The binder covers a patch of the target where a short helix lies beside an exposed strand. The helix offers a proline, an isoleucine and a tyrosine among charged and polar neighbors, and the strand offers backbone groups for hydrogen bonding. The target is a dinitrogenase iron-molybdenum cofactor biosynthesis domain-containing protein from Bacteroidota, and the binder is an 81-residue minibinder. All complexes here are modeled, and all binding outcomes are predicted from them rather than measured.

Target sequence: MSKKKLAMPLENGYLAQHFGHSREFAFFEIEDNKIVKEYRQEPPPHAEGTIPRWLVQNQATDILVGGIGPKAIEILYNQGINVYVGVAVDEAVNLALDFINGDLKFGQNYCHH

Starting binder: SKPVVKMGDEEYKKFIEDFFEELEEYPESELKELVSIFSIIKRLSKVFPKVYDESIEEFKKNGGEELLNKFLKIYDDAMKQ

Backbone model:
């Protein structure tokens, strides 16, 4: 039995561009490649290391982000959490399904030249 | 087993650039605190070897070679333990 908890920062239901400025995270509990629970939670105020430690406390196993700094990656990595950076913007549930199916997209040319 | 860190080449380049900014800001007595971040950079260099090599060479050309060599000695010593 595979158990994962996927977390991602949101802005208006879509993957947020900035890890530290999101006011809403989606969490997907995944068992045997099926979403068994979805919930949203407001993160603590942004400060050095606060949000990564909060994600550890929420027992996240995998994190999807657009952008994230090296200190945050280090905290998550040292806690055994898988980190996926530069994930293409999409709605939370679509990203969760792409994650389950191994179809996450990275580094797409998006309107930011 | 080690956790997954996955990113595109543009995100990897920025990750290295952000690391170099940290390296330049840290006092020499605290450089060992950056070893864990650099281990991630080295792991990903197998995926993006050209981005890694170019970023290293650019840092050296911009005056960072002495600092980088000092850090790499600390890194190598830490990885032997």
């Amino acid at each position: 039995m595979s158990k994962k908890k996927l977390a991602m920062p949101l802005e208006n239901g879509y993957l947020a561009q900035h890890f530290g400025h999101s006011r809403e995270f989606a969490f997907f509990e995944i068992e045997d490649n099926k979403i068994v629970k979805e919930y949203r939670q407001e993160p603590p105020p942004h400060a050095e290391g606060t949000i990564p430690r909060w994600l550890v406390q929420n027992q996240a196993t995998d994190i999807l982000v657009g952008g994230i700094g090296p200190k945050a990656i280090e905290i998550l990595y040292n806690q055994g959490i898988n980190v996926y950076v530069g994930v293409a913007v999409d709605e939370a549930v679509n990203l969760a399904l792409d994650f389950i199916n191994g179809d996450l997209k990275f580094g797409q040319n998006y309107c930011h030249h | 087993s080690k956790p997954v860190v996955k990113m595109g080449d543009e995100e990897y380049k920025k990750f290295i650039e952000d690391f170099f900014e940290e390296l330049e800001e840290y006092p020499e007595s605290e450089l060992k605190e950056l070893v864990s971040i650099f281990s991630i950079i080295k792991r990903l260099s197998k995926v993006f070897p050209k981005v890694y090599d170019e970023s290293i060479e650019e840092f050296k050309k911009n005056g960072g070679e002495e600092l980088l060599n000092k850090f790499l000695k600390i890194y190598d010593d830490a990885m032997k333990q």

The binder's first strand pairs with the target's, with V4 and K6 making backbone hydrogen bonds to target N82, V83 and V85. Binder P3, V5, I40 and R43 gather around target Y77, while binder M7 and E11 rest against target V85. From the binder's first helix, F15 covers target P70 and I73, and D18 also meets P70. From its second helix, S36 and I37 lie against target E74.

## Variant 1: K6L/F15I/I37L

The bottom line on K6L/F15I/I37L is far poorer predicted binding than the starting design. Beforehand, binder K6 lies against target Y84 and F106, and binder F15 and I37 flank target P70. Afterward the binder cannot be placed reliably, so there are no new contacts to read, and no single swap can take the blame.

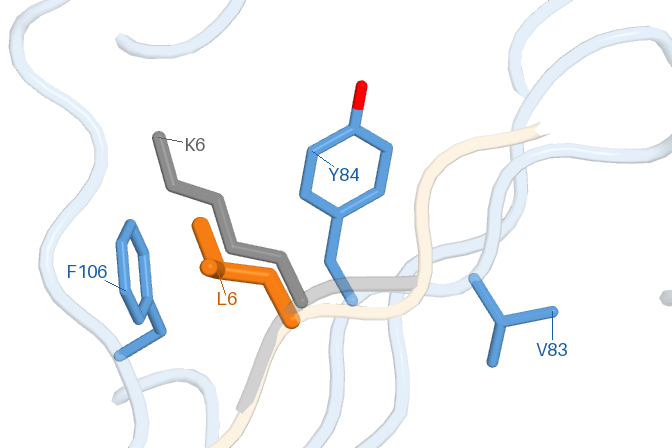
K6L beside target V83, Y84 and F106, with the old side chain gray, the new one orange and target residues blue. In every panel, a dashed line is a polar contact in that particular model; only those that persist from model to model count as bonds in the text.

## Variant 2: R43G

With R43G in place, the binder is predicted to bind about as well as the starting design. Glycine gives up the hydrogen bond from this second-helix position to target Y77. Elsewhere, binder Y26 settles against target K71 and binder V4 leaves target Y84. The arginine's bond seems to count for little, and the starting design stays.

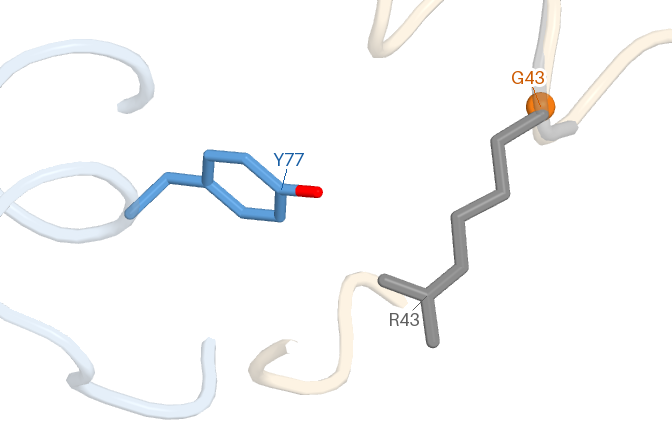
R43G, shown with target Y77.

## Variant 3: D9E

The D9E variant's predicted affinity stays about level with the starting design. Neither acid makes a lasting target contact from this spot in the binder's first helix, which probably explains why an extra methylene goes unnoticed. The swap is not kept.

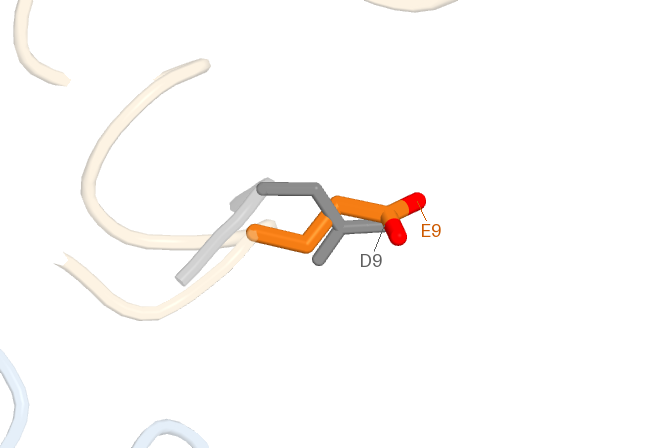
D9E, with no target residue near enough to draw.

## Variant 4: I40F

Checked in the model, I40F looks like a large downgrade. The isoleucine in the binder's second helix sits against target Y77, and with phenylalanine no dependable bound arrangement emerges. Aromatic rings often pair well, but this space may be too tight for another ring.

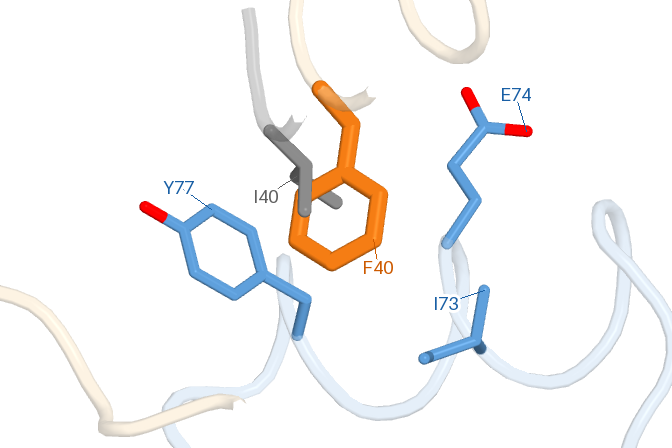
I40F among target I73, E74 and Y77.

## Variant 5: R43K

For R43K, the bottom line is essentially unchanged predicted binding. Lysine only grazes target Y77, to which arginine makes a hydrogen bond. Binder V5 and E22 pick up target I73 and K71, respectively, while binder V4 loses target Y84. As with glycine, the bond looks dispensable, and the starting design remains the best so far.

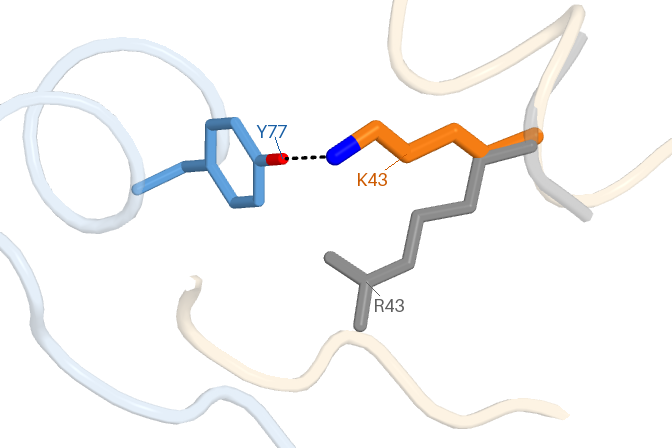
R43K next to target Y77.

## Variant 6: V4I/E33Y/S36A

With V4I/E33Y/S36A in place, the modeled binder plausibly binds the target worse. Binder I4 keeps valine's contacts with target N82, V83 and Y84, and binder position 33 only brushes target E74 with either side chain. Binder A36 still touches E74 but lacks the hydroxyl that bonds to target N78. That loss is the most visible explanation, though the swaps are not tested separately.

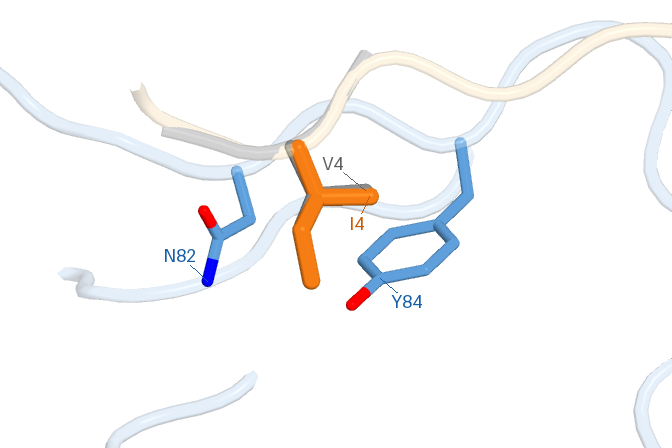
V4I alongside target N82 and Y84.

## Variant 7: M7F/I37L/R43M

The M7F/I37L/R43M variant's computed affinity sinks far below that of the starting design. The original binder residues touch target V85 (M7), P70 and E74 (I37), and Y77 (R43), but the variant finds no convincing placement. Since binder position 43 tolerates glycine and lysine, suspicion falls more on the bulkier loop residue at 7 or the altered branching at 37.

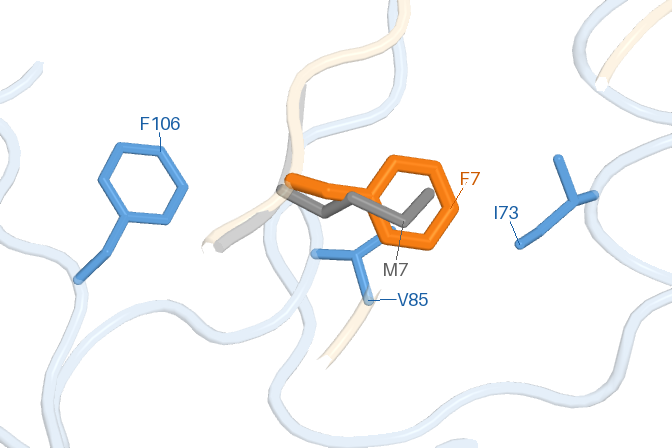
M7F with target I73, V85 and F106.

## Variant 8: P3Y/V4S/S36T

Checked computationally, P3Y/V4S/S36T looks like a downgrade. Binder P3 rests on target Y77 and G80, whereas Y3 here only skims target N82. Binder S4 keeps the backbone pairing with target V83 but loses valine's contacts with N82 and Y84. Binder T36 stays against target E74 yet makes no bond to N78, despite its hydroxyl. All three sites give something up, and any could contribute.

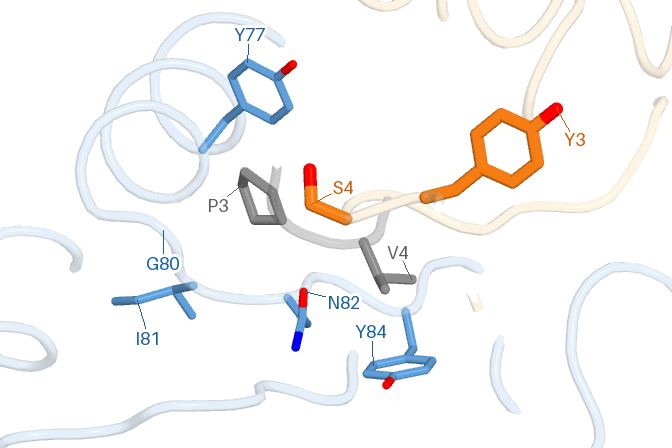
V4S and P3Y near target Y77, G80, I81, N82 and Y84.

## Variant 9: V5Y/I37K/I40V

The prediction for V5Y/I37K/I40V comes down to far poorer binding. Binder V5 and I40 originally touch target Y77, and binder I37 touches target P70 and E74; the variant's position on the target is too uncertain to read. Crowding at 5, a charge in a hydrophobic spot at 37 and lost bulk at 40 are all possible causes.

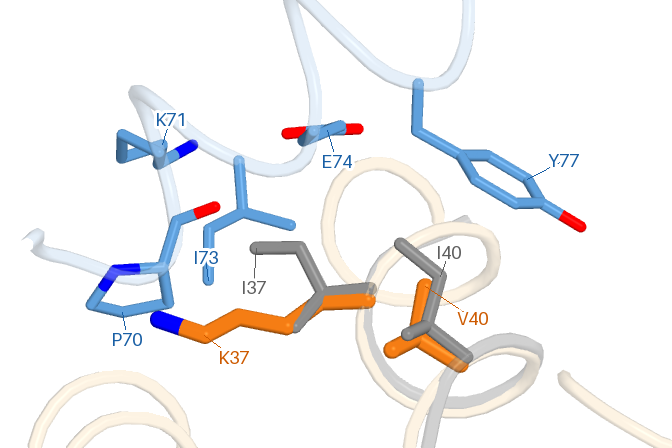
I40V and I37K, with the variant laid onto the earlier design's pose, beside target P70, K71, I73, E74 and Y77.

## Variant 10: P3E/M7L/I37F

With P3E/M7L/I37F in place, the binder is expected to bind far worse. The swaps put an acid where binder P3 meets target Y77 and G80, a branched chain where binder M7 meets target V85, and a ring where binder I37 meets target P70 and E74. No trustworthy complex results, so the contacts cannot say which matters most.

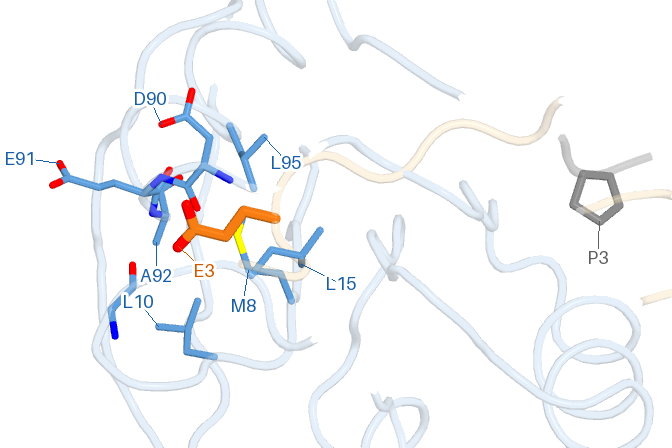
P3E, with the variant laid onto the earlier design's pose, and target residues including M8, L10, L15, D90 and E91.

## Variant 11: F15M

The F15M variant's predicted affinity falls far below that of the starting design. Phenylalanine in the binder's first helix sits against target P70 and I73, while methionine makes only glancing contact with them. Hydrophobic character alone appears insufficient, perhaps because a flexible, unbranched chain presents no firm shape to this patch.

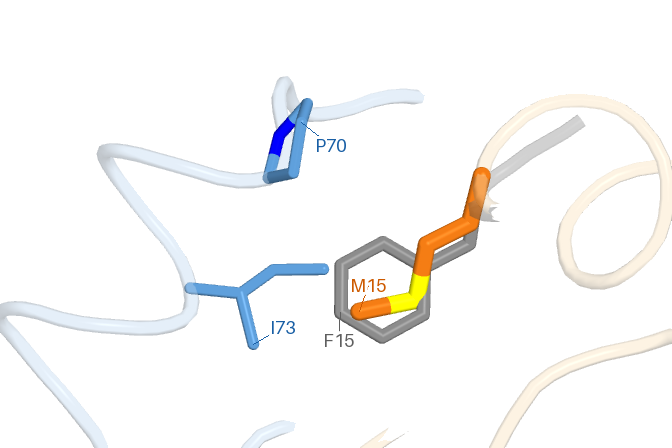
F15M facing target P70 and I73.

## Variant 12: F15V

In the model, F15V looks like an upgrade, and it becomes the best design so far. Valine keeps the contacts with target P70 and I73 despite its smaller size. Binder V5 now reaches I73, binder S36 gains a hydrogen bond to target E74, and binder I40 also meets E74, although binder V4 loses target Y84. A compact, beta-branched side chain may hold the patch more firmly than methionine while letting its neighbors settle closer than phenylalanine does.

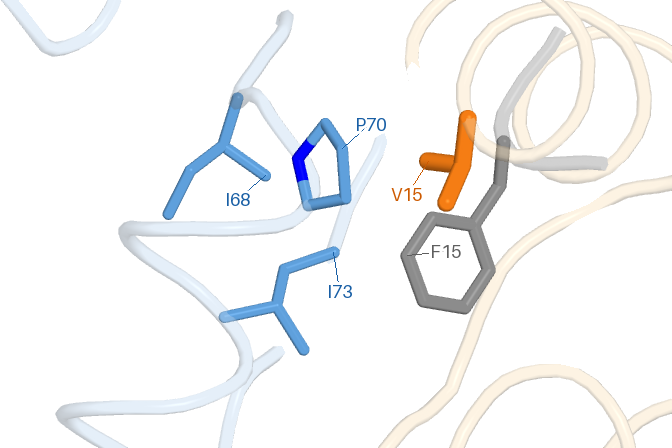
F15V with target I68, P70 and I73.

## Variant 13: I37L

The bottom line on I37L, added to the F15V design, is far poorer predicted binding. Isoleucine touches target P70, K71 and E74, and leucine keeps only P70 and E74. Binder K6 also loses target Y84 and binder V15 loses target I73, and a new salt bridge from binder E22 to target K71 does not make up the difference.

The two side chains are isomers, so the site appears sensitive to where the branch falls. This swap may also have contributed to the results of variants 1 and 7.

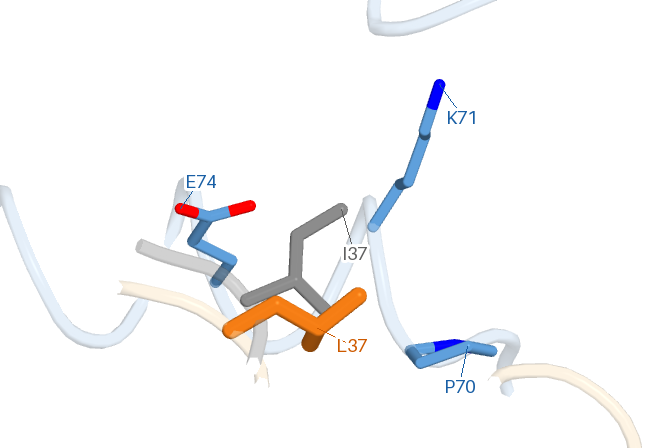
I37L against target P70, K71 and E74.

## Variant 14: K6P

With K6P in place, the binder is predicted to bind less well than the F15V design. Proline still touches target Y84 and F106 and keeps the backbone bond to V85, but the bond to V83 disappears, as does binder V5's contact with target I73. Proline has no backbone NH to donate, so interrupted strand pairing is the likely cost.

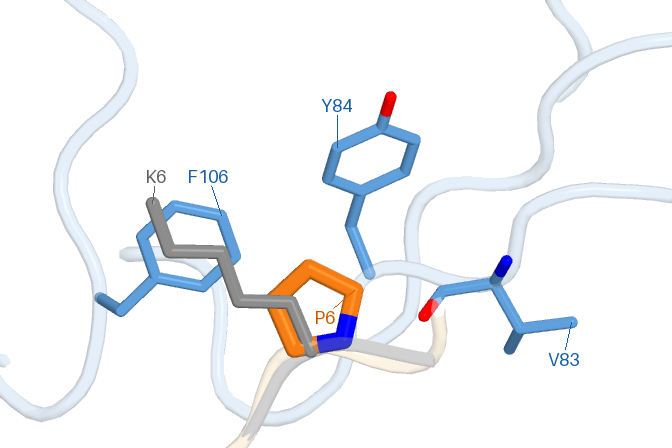
K6P beside target V83, Y84 and F106.

## Variant 15: V5I

The V5I variant's computed affinity rises above that of the F15V design, and the swap is carried forward. Like valine, isoleucine reaches from the binder's strand to target I73 and Y77, and binder R43 now lies against Y77 as well as bonding to it. The extra carbon plausibly fills the space more fully while preserving the beta branching that suits a strand.

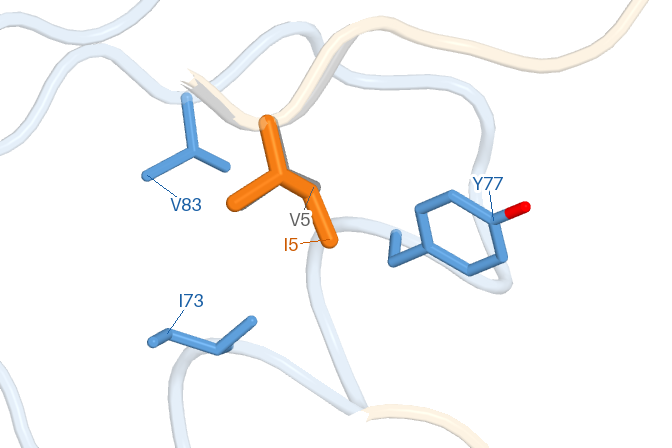
V5I among target I73, Y77 and V83.

## Variant 16: P3D

Modeled on the V5I/F15V design, P3D looks like a downgrade. Aspartate abandons proline's contacts with target Y77 and G80 and only brushes N82. Binder V4 loses its backbone bond and packing with N82, and binder S36 no longer packs against target E74. New contacts from binder V4, I5 and E11 to target Y77, V83 and G107, respectively, do not compensate. Proline's rigid ring may help position the start of the binder's strand.

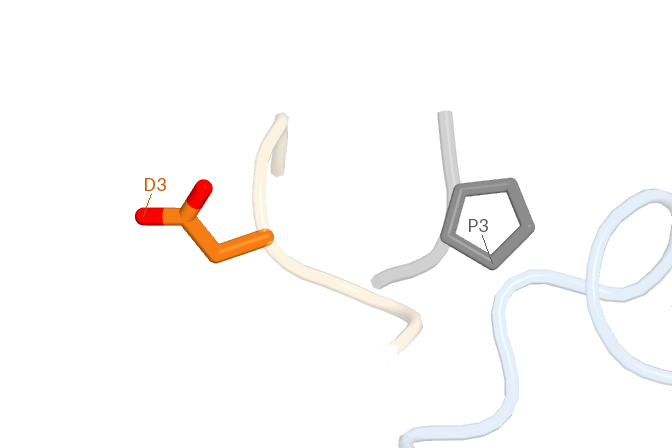
P3D, with the old binder laid onto the new pose and no target residue close enough to draw.

## Variant 17: D18E/R43K/F48H

For D18E/R43K/F48H, the bottom line is improved predicted binding over V5I/F15V, and all three swaps are kept. Binder E18 touches target P70 as aspartate does. Binder K43 stays against target Y77 without arginine's hydrogen bond, and binder loop position 48 has no lasting target contact before or after. These contacts do not explain the gain, and no one swap can be credited.

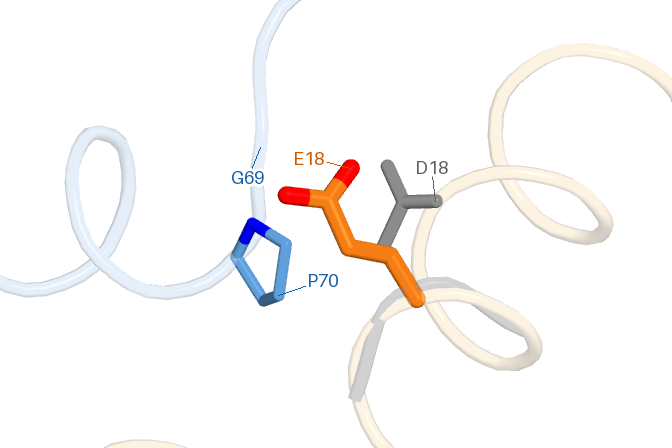
D18E near target G69 and P70.

## Variant 18: P3Y

With P3Y in place, the modeled binder plausibly binds worse than the best design so far, and the swap is dropped. Tyrosine here touches target Y77 and G80 just as proline does, so lost contacts are not an evident cause. The result fits the idea that proline helps by constraining the binder's loop.

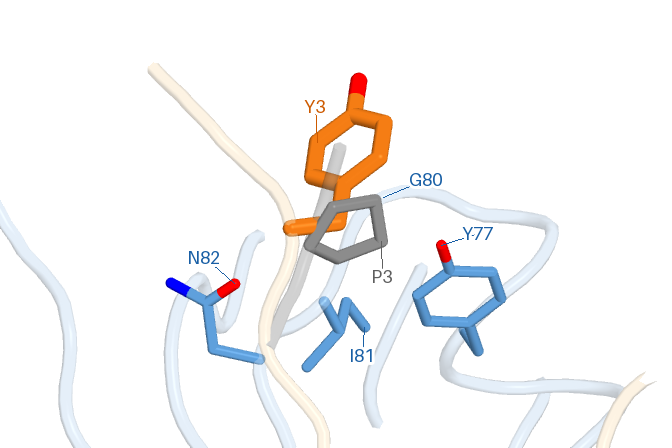
P3Y with target Y77, G80, I81 and N82.

## The resulting design

The best design overall is variant 17, which carries V5I/F15V/D18E/R43K/F48H. It is predicted to bind far better than the starting design, and its interface is modeled with confidence.

Final binder: SKPVIKMGDEEYKKVIEEFFEELEEYPESELKELVSIFSIIKKLSKVHPKVYDESIEEFKKNGGEELLNKFLKIYDDAMKQ

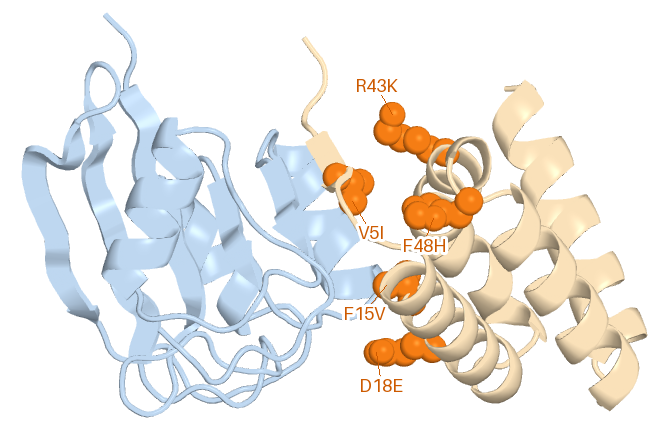
The whole final complex, with the target pale blue, the binder pale orange and side chains that differ from the start as orange spheres.

## What this target wants

The predictions favor a binder strand whose backbone at positions 4 and 6 bonds to target N82, V83 and V85, preceded by proline at 3 against target Y77 and G80. Over the target helix they favor beta-branched hydrophobic side chains: binder I5 on target I73 and Y77, binder V15 on P70 and I73, binder I37 on P70, K71 and E74, and binder I40 on E74 and Y77. Binder S36, which bonds to target E74 and N78, and binder M7, on target V85, also look worth keeping, though both are changed only alongside other swaps. Binder position 43 is more forgiving, and either acid serves at 9.

The predictions most strongly disfavor methionine at binder position 15, leucine at 37 and phenylalanine at 40, and they also count against proline at 6 and aspartate or tyrosine at 3. Hydrophobic residues do not appear interchangeable on this surface, so even a conservative swap facing the target helix is best tried on its own.